Designing a minibinder against a Rap1a immunity protein domain

How can a small helical protein grip a surface that is greasy in the middle and charged toward the edge? That is the problem posed by this Rap1a immunity protein domain-containing protein from Gammaproteobacteria. Burying nonpolar side chains helps, but a polar group taken out of water needs a partner. All structures and binding effects here are computed, so however plausible, they remain predictions.

Target sequence: MNVRLLATTLVTLLLTLHATSAIALTMKQVSDICHSSSSECSDHPIIRAYVGGALDLLATLDERTDYLGKVYCKKPKELFDVPTIIRFMELRSEQYATDNAMLVLVRYLEEHGGCKP

Starting binder, 75 residues: SSETVKQIKKKVEYVKEAVKEVKNELEKKALYRGIFLFLIFAEMYQEQSKDPEEIKEIEKFIEELEELLEELEKM

The binder's second helix lies along the site, with its first helix alongside. Mutations always belong to the binder, and each design is made from and compared with the current lead, initially the starting binder.

Q: Tyr14 rests on target Pro45 and hydrogen-bonds to target Arg48, while Val15 grazes target Ala49. What do Tyr14Phe and Val15Tyr do?

A: The calculation disfavors them and yields no reliable binding arrangement. Losing the hydroxyl at 14 may matter, but the two mutations cannot be separated.

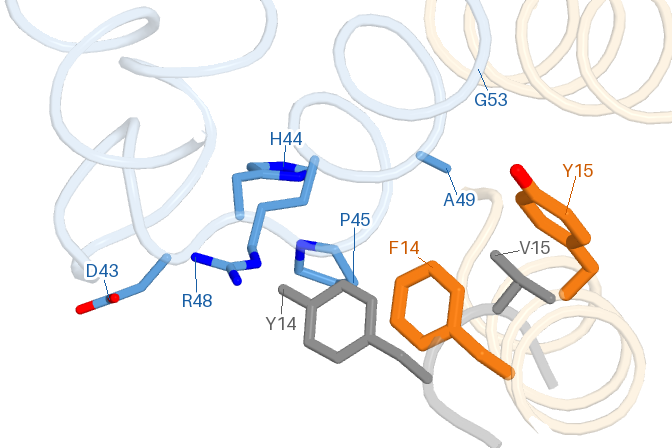
Tyr14Phe and Val15Tyr near target Pro45, Arg48 and Ala49, with old side chains gray, new ones orange and target residues blue. These views use one predicted model apiece and draw its polar contacts as dashes; a bond that most other predictions lack is treated as absent in the text.

Q: Ala30 sits lightly against target Leu25, Ile33, Ile46 and Tyr50, and Phe41 leans on target Asp56. How do Ala30Ile and Phe41Gln fare?

A: They are strongly disfavored, and the binder's placement becomes uncertain. A branched side chain may not fit the hollow around 30, though glutamine could also be responsible.

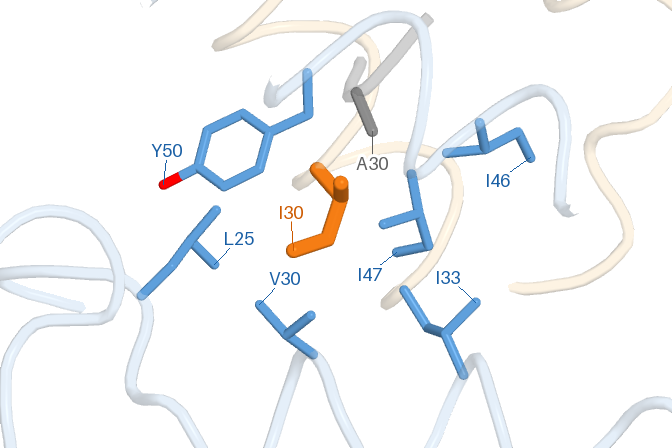
Ala30Ile among target Leu25, Ile33, Ile46 and Tyr50.

Q: Glu21 touches target Pro45, Glu27 meets target Ile33 and Ile46 and hydrogen-bonds to its Ser36, Phe41 touches target Asp56, and Glu47 pairs with target Arg64. What about Glu21Ile, Glu27Arg, Phe41Met and Glu47Gln together?

A: This design is disfavored, with no dependable model of the complex. Giving up acidic groups that had partners is one possible cost.

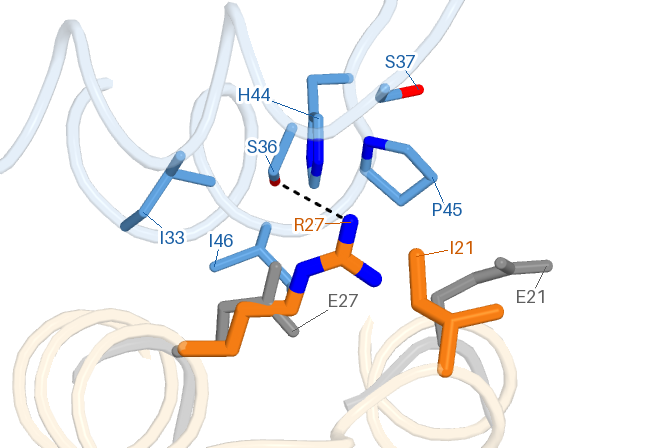
Glu27Arg and Glu21Ile near target Ile33, Ser36, Pro45 and Ile46.

Q: Glu21 touches target Pro45, Ala30 faces its hollow, Ile40 brushes target Leu57, and Tyr45 has no lasting contact. What follows from Glu21Lys, Ala30Ile, Ile40His and Tyr45Arg?

A: The calculation disfavors them heavily and cannot place the binder with confidence. Isoleucine at 30 recurs in a large setback, which raises suspicion without isolating it.

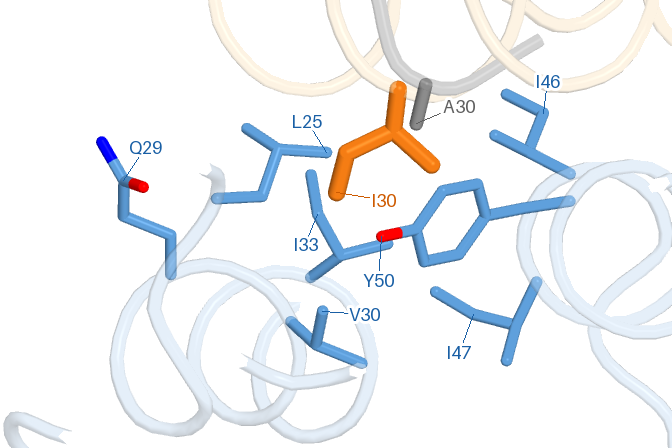
Ala30Ile beside target Leu25, Gln29, Ile33, Ile46 and Tyr50.

Q: Leu26 lies against target Gln29 and Ile33, and Leu37 covers target Gly53, Ala54 and Leu57. What happens with Leu26Asp and Leu37Met?

A: The pair is favored and becomes the current lead. Asp26 keeps the same neighbors, while Met37 also reaches target Tyr50. Binder Ile40 settles onto target Leu57, although binder Glu27 loses its bond to target Ser36. Flexible methionine may fill the nonpolar center more fully, or a polar residue may suit the rim at 26.

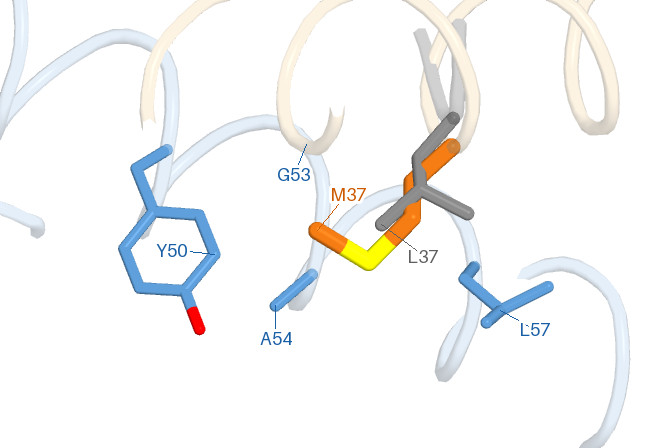
Leu37Met against target Tyr50, Gly53, Ala54 and Leu57.

Q: Asp26 touches target Gln29 and Ile33, while Tyr45 has no steady partner. What do Asp26Asn and Tyr45Glu bring?

A: The calculation favors them, and both are carried forward. Asn26 adds a hydrogen bond to target Gln29, and its neutral amide may sit more easily near target Asp32. Glu45 lands near the like charge of target Glu63, so its contacts do not explain the gain.

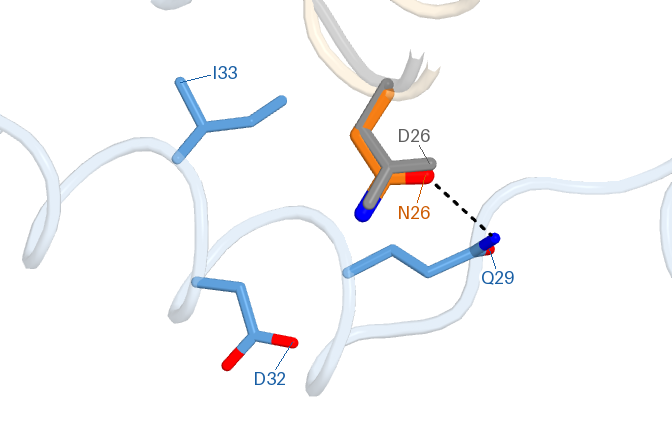
Asp26Asn beside target Gln29, Asp32 and Ile33.

Q: Ile40 rests on target Leu57, and Glu45 lies near target Glu63. How do Ile40Val and Glu45Ser compare?

A: They are neither favored nor disfavored, so the current lead stays. Val40 still reaches target Leu57, and Ser45 makes no stable contact. Perhaps the repulsion was mild, or its relief offsets the smaller side chain at 40.

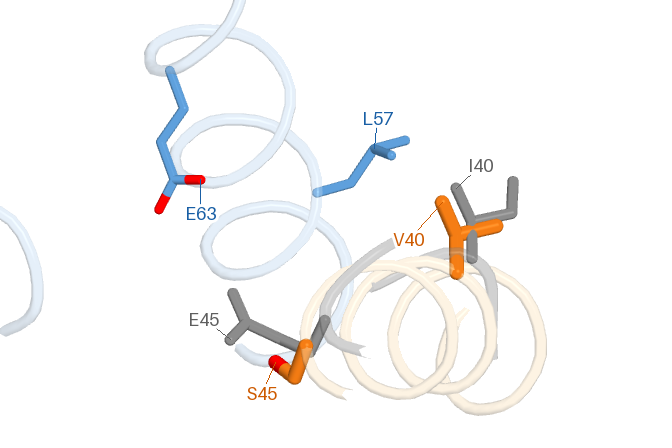
Ile40Val and Glu45Ser near target Leu57 and Glu63.

Q: Lys11 forms a salt bridge with target Asp56, and Lys29 skims target Leu25. What comes of Lys11Arg and Lys29Met?

A: The calculation is indifferent, and neither is kept. Arg11 preserves the salt bridge and touches target Gly52, while Met29 sits more firmly on target Leu25. Either positive side chain seems to serve at 11.

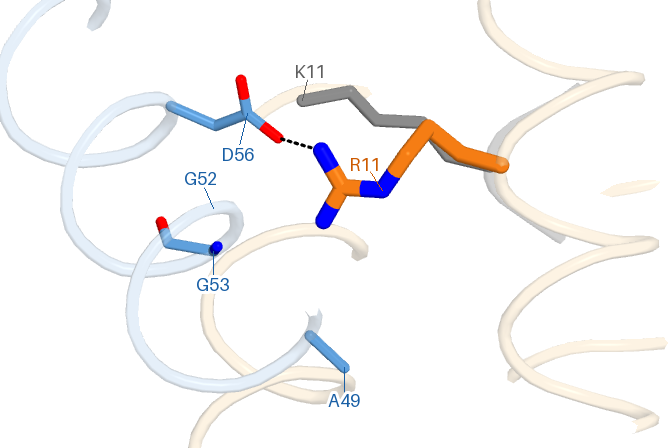
Lys11Arg near target Ala49, Gly52, Gly53 and Asp56.

Q: Lys11 pairs with target Asp56, and Ala30 now contacts target Tyr50. What about Lys11Gln with Ala30Glu?

A: The design is strongly disfavored, leaving no trustworthy arrangement. It removes a charge that had a partner and probably pushes another into a tight, oily space, and either could be costly.

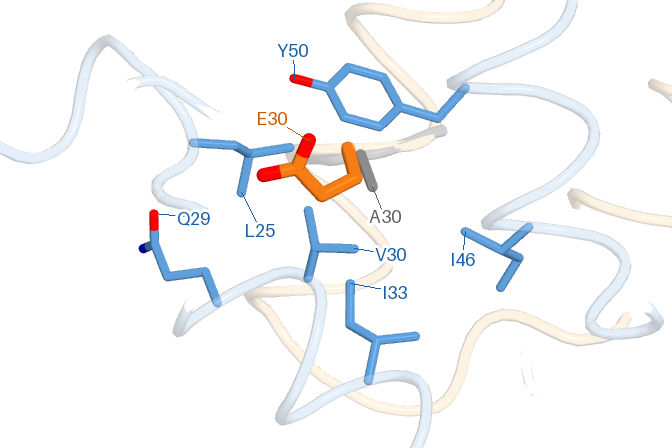
Ala30Glu, laid onto the earlier design's pose, among target Leu25, Ile33, Ile46 and Tyr50.

Q: Glu27 lies across target Ile33 and Ile46, and Phe38 grazes target Gly53 and Asp56. How does the binder take Glu27Phe and Phe38Ile?

A: The calculation disfavors this by a wide margin. Phe27 extends its contacts to target Ser36 and His44, and Ile38 remains in light contact. The contacts do not explain the loss, and touching more of the target evidently guarantees nothing.

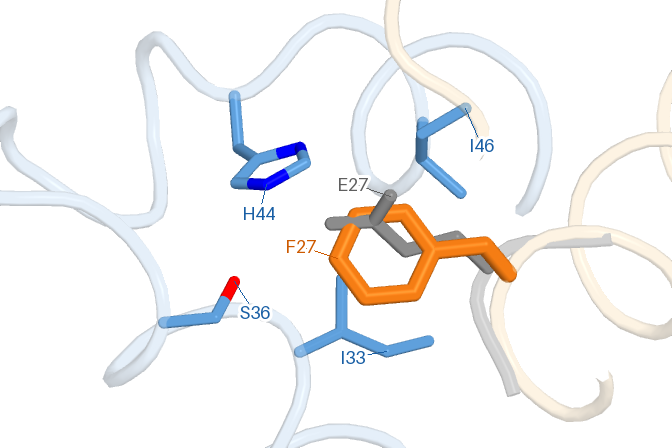
Glu27Phe against target Ile33, Ser36, His44 and Ile46.

Q: Val22, in a binder loop, brushes target Ile46, and Phe38 brushes target Gly53 and Asp56. What do Val22Thr and Phe38Ser do?

A: They are disfavored. Thr22 stays in slight contact and Ser38 hydrogen-bonds to target Asp56, but binder Leu31 slips off target Ile46. As with isoleucine at 38, the missing ring may have supplied bulk that supports the interface.

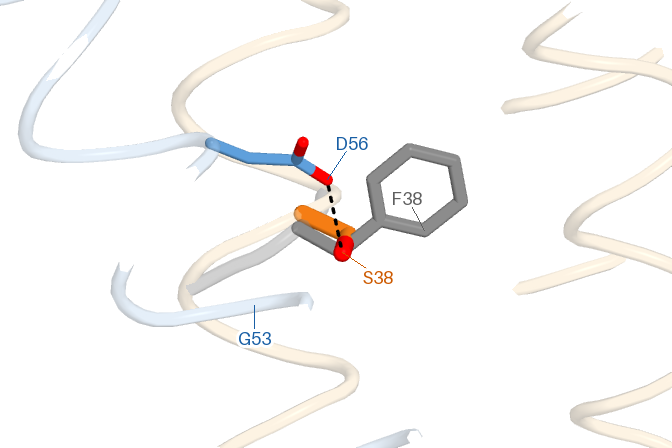
Phe38Ser near target Gly53 and Asp56, with the old binder laid onto the new pose.

Q: Val15 just reaches target Ala49, and Phe41 leans on target Asp56. What is the effect of Val15Tyr and Phe41Tyr?

A: Favored by the calculation, this becomes the current lead. Tyr15 rests on target Ala49, and Tyr41 stays on target Asp56, now joined by binder Phe38. Binder Tyr14 gains a bond to the backbone of target Pro45, while binder Ala18 and Glu21 leave that proline. Tyr15 may fill spare room, which suggests that its earlier setback came from Tyr14Phe or the different background.

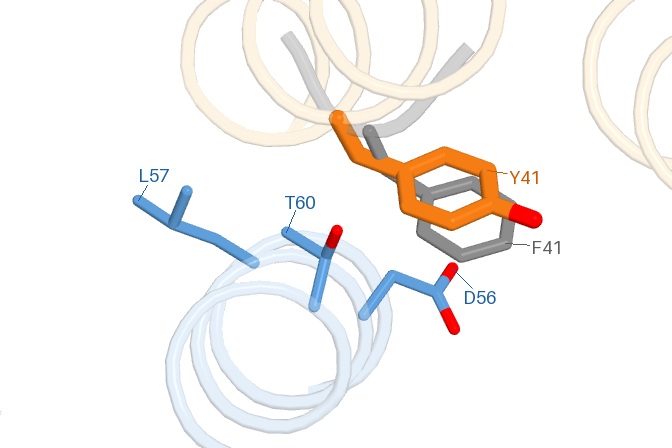
Phe41Tyr near target Asp56, Leu57 and Thr60.

Q: Arg33 hydrogen-bonds to the backbone of target Ser21 and Ile23 and lies on its Tyr50, while Lys60, in the third helix, has no steady contact. What about Arg33Gln and Lys60Glu?

A: The calculation shows no preference, and the current lead stands. Gln33 bonds to the backbone of target Ile23 and Leu25 and keeps target Tyr50, while Glu60 stays clear. Position 33 appears to need hydrogen bonding more than charge.

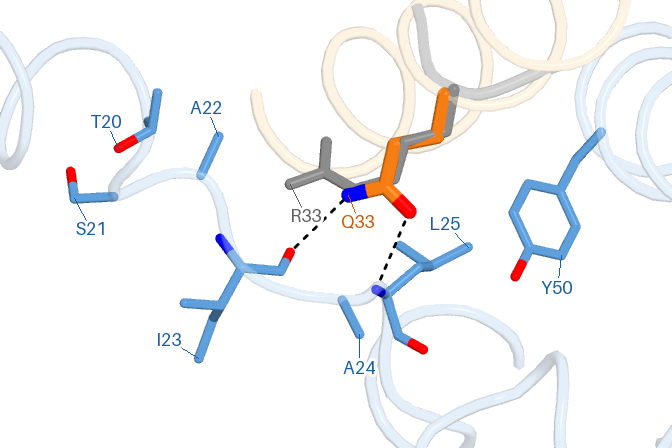
Arg33Gln near target Ser21, Ile23, Leu25 and Tyr50.

Q: Asn26 hydrogen-bonds to target Gln29, and Glu27 lies over target Ile33 and Ile46. How do Asn26His and Glu27Thr fare?

A: Together they are sharply disfavored. Both keep their neighbors, but His26 lacks the hydrogen bond, and the backbone of binder Met44 loses one to target Arg64. These losses may contribute, and replacing Glu27 again accompanies a setback.

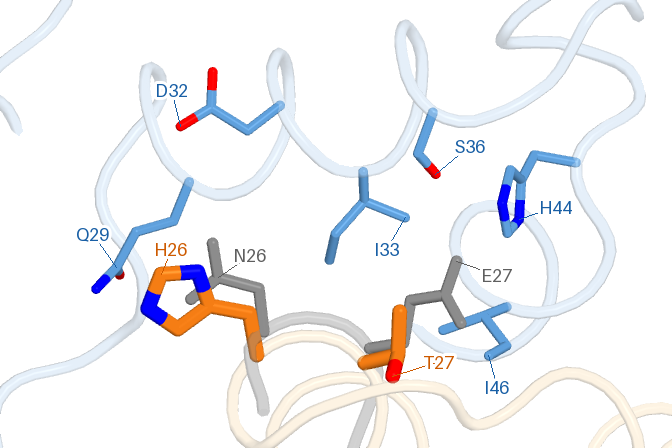
Asn26His and Glu27Thr near target Gln29, Ile33, His44 and Ile46.

Q: Met37 spans target Tyr50, Gly53, Ala54 and Leu57, and Tyr41 touches target Asp56. What results from Met37Leu and Tyr41Gln?

A: The calculation strongly disfavors them and finds no convincing placement. Leucine at 37 was compatible with the starting complex, whereas both designs with Gln41 lose a clear arrangement, so glutamine is the likelier cause.

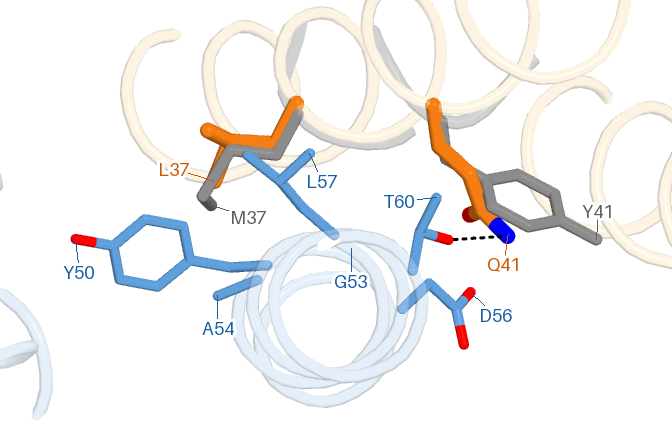
Met37Leu and Tyr41Gln near target Tyr50, Gly53, Asp56 and Leu57.

Q: Ala18 grazes target Ile46, Arg33 holds the target backbone, Met37 covers the center, and Tyr41 touches target Asp56. What do Ala18Leu, Arg33Gln, Met37Leu and Tyr41Lys do?

A: This combination is favored and becomes the current lead. Leu18 takes over target Pro45 from binder Tyr14, Gln33 bonds to the backbone of target Ile23, and Leu37 covers target Gly53 and Ala54. Lys41 stretches across target Asp56 and Leu57 and hydrogen-bonds to its Thr60, while binder Glu27 gains a bond to target His44. Lysine's long stem and charged tip plausibly suit this mixed patch, though no mutation earns the credit alone.

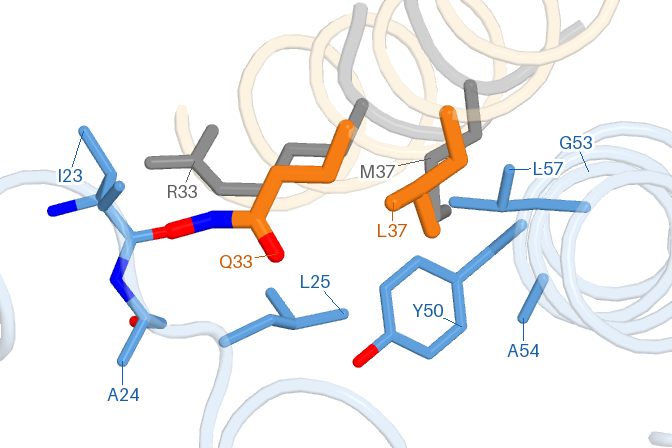
Arg33Gln and Met37Leu near target Ile23, Ala24, Tyr50, Gly53 and Ala54.

Q: Lys41 contacts target Asp56, Leu57 and Thr60, and Glu45 now forms a salt bridge with target Arg64. What happens with Lys41Phe and Glu45Tyr?

A: The calculation disfavors them greatly, so neither is kept. Phe41 touches target Asp56 and Thr60 without the hydrogen bond, and Tyr45 finds no lasting partner. The lost polar interactions probably account for the drop.

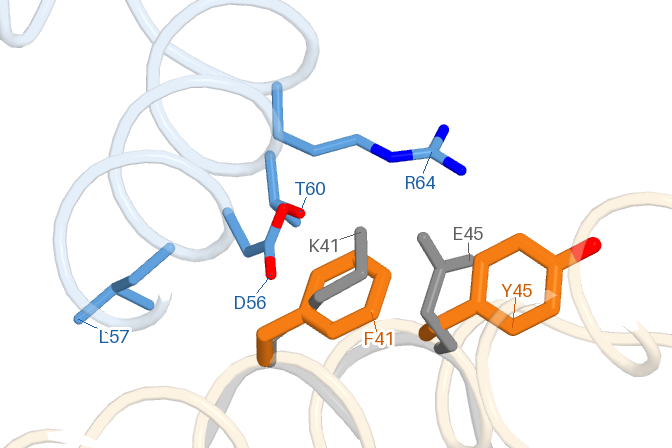
Lys41Phe and Glu45Tyr near target Asp56, Leu57, Thr60 and Arg64.

The best design overall carries Val15Tyr, Ala18Leu, Leu26Asn, Arg33Gln, Phe41Lys and Tyr45Glu, with leucine restored at 37. It is strongly favored over the start, and its interface is predicted with confidence.

Final binder: SSETVKQIKKKVEYYKELVKEVKNENEKKALYQGIFLFLIKAEMEQEQSKDPEEIKEIEKFIEELEELLEELEKM

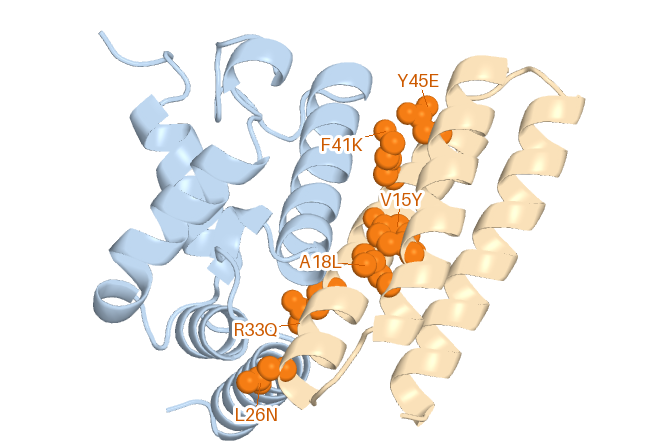
The whole final complex, with the target pale blue, the binder pale orange and side chains that differ from the start as orange spheres.

What, then, does this target want? The predictions favor a helix with a nonpolar middle: small Ala30 against target Leu25 and Tyr50, leucine or methionine at 37 over target Gly53 and Ala54, isoleucine or valine at 40 on target Leu57, and aromatic Phe38 by target Asp56. Binder Met44 extends this strip to target Leu61, and binder Leu18 covers target Pro45.

Around that middle they favor matched polar groups: a positive charge at 11 for target Asp56, asparagine at 26 beside target Gln29, Glu27 for target His44, a hydrogen-bond donor at 33 for the target backbone, Lys41 for target Thr60, and Glu45 for target Arg64. They argue against bulk or charge at 30, replacing Glu27 or Phe38, and glutamine at 41, although every such warning comes from mutations made in combination.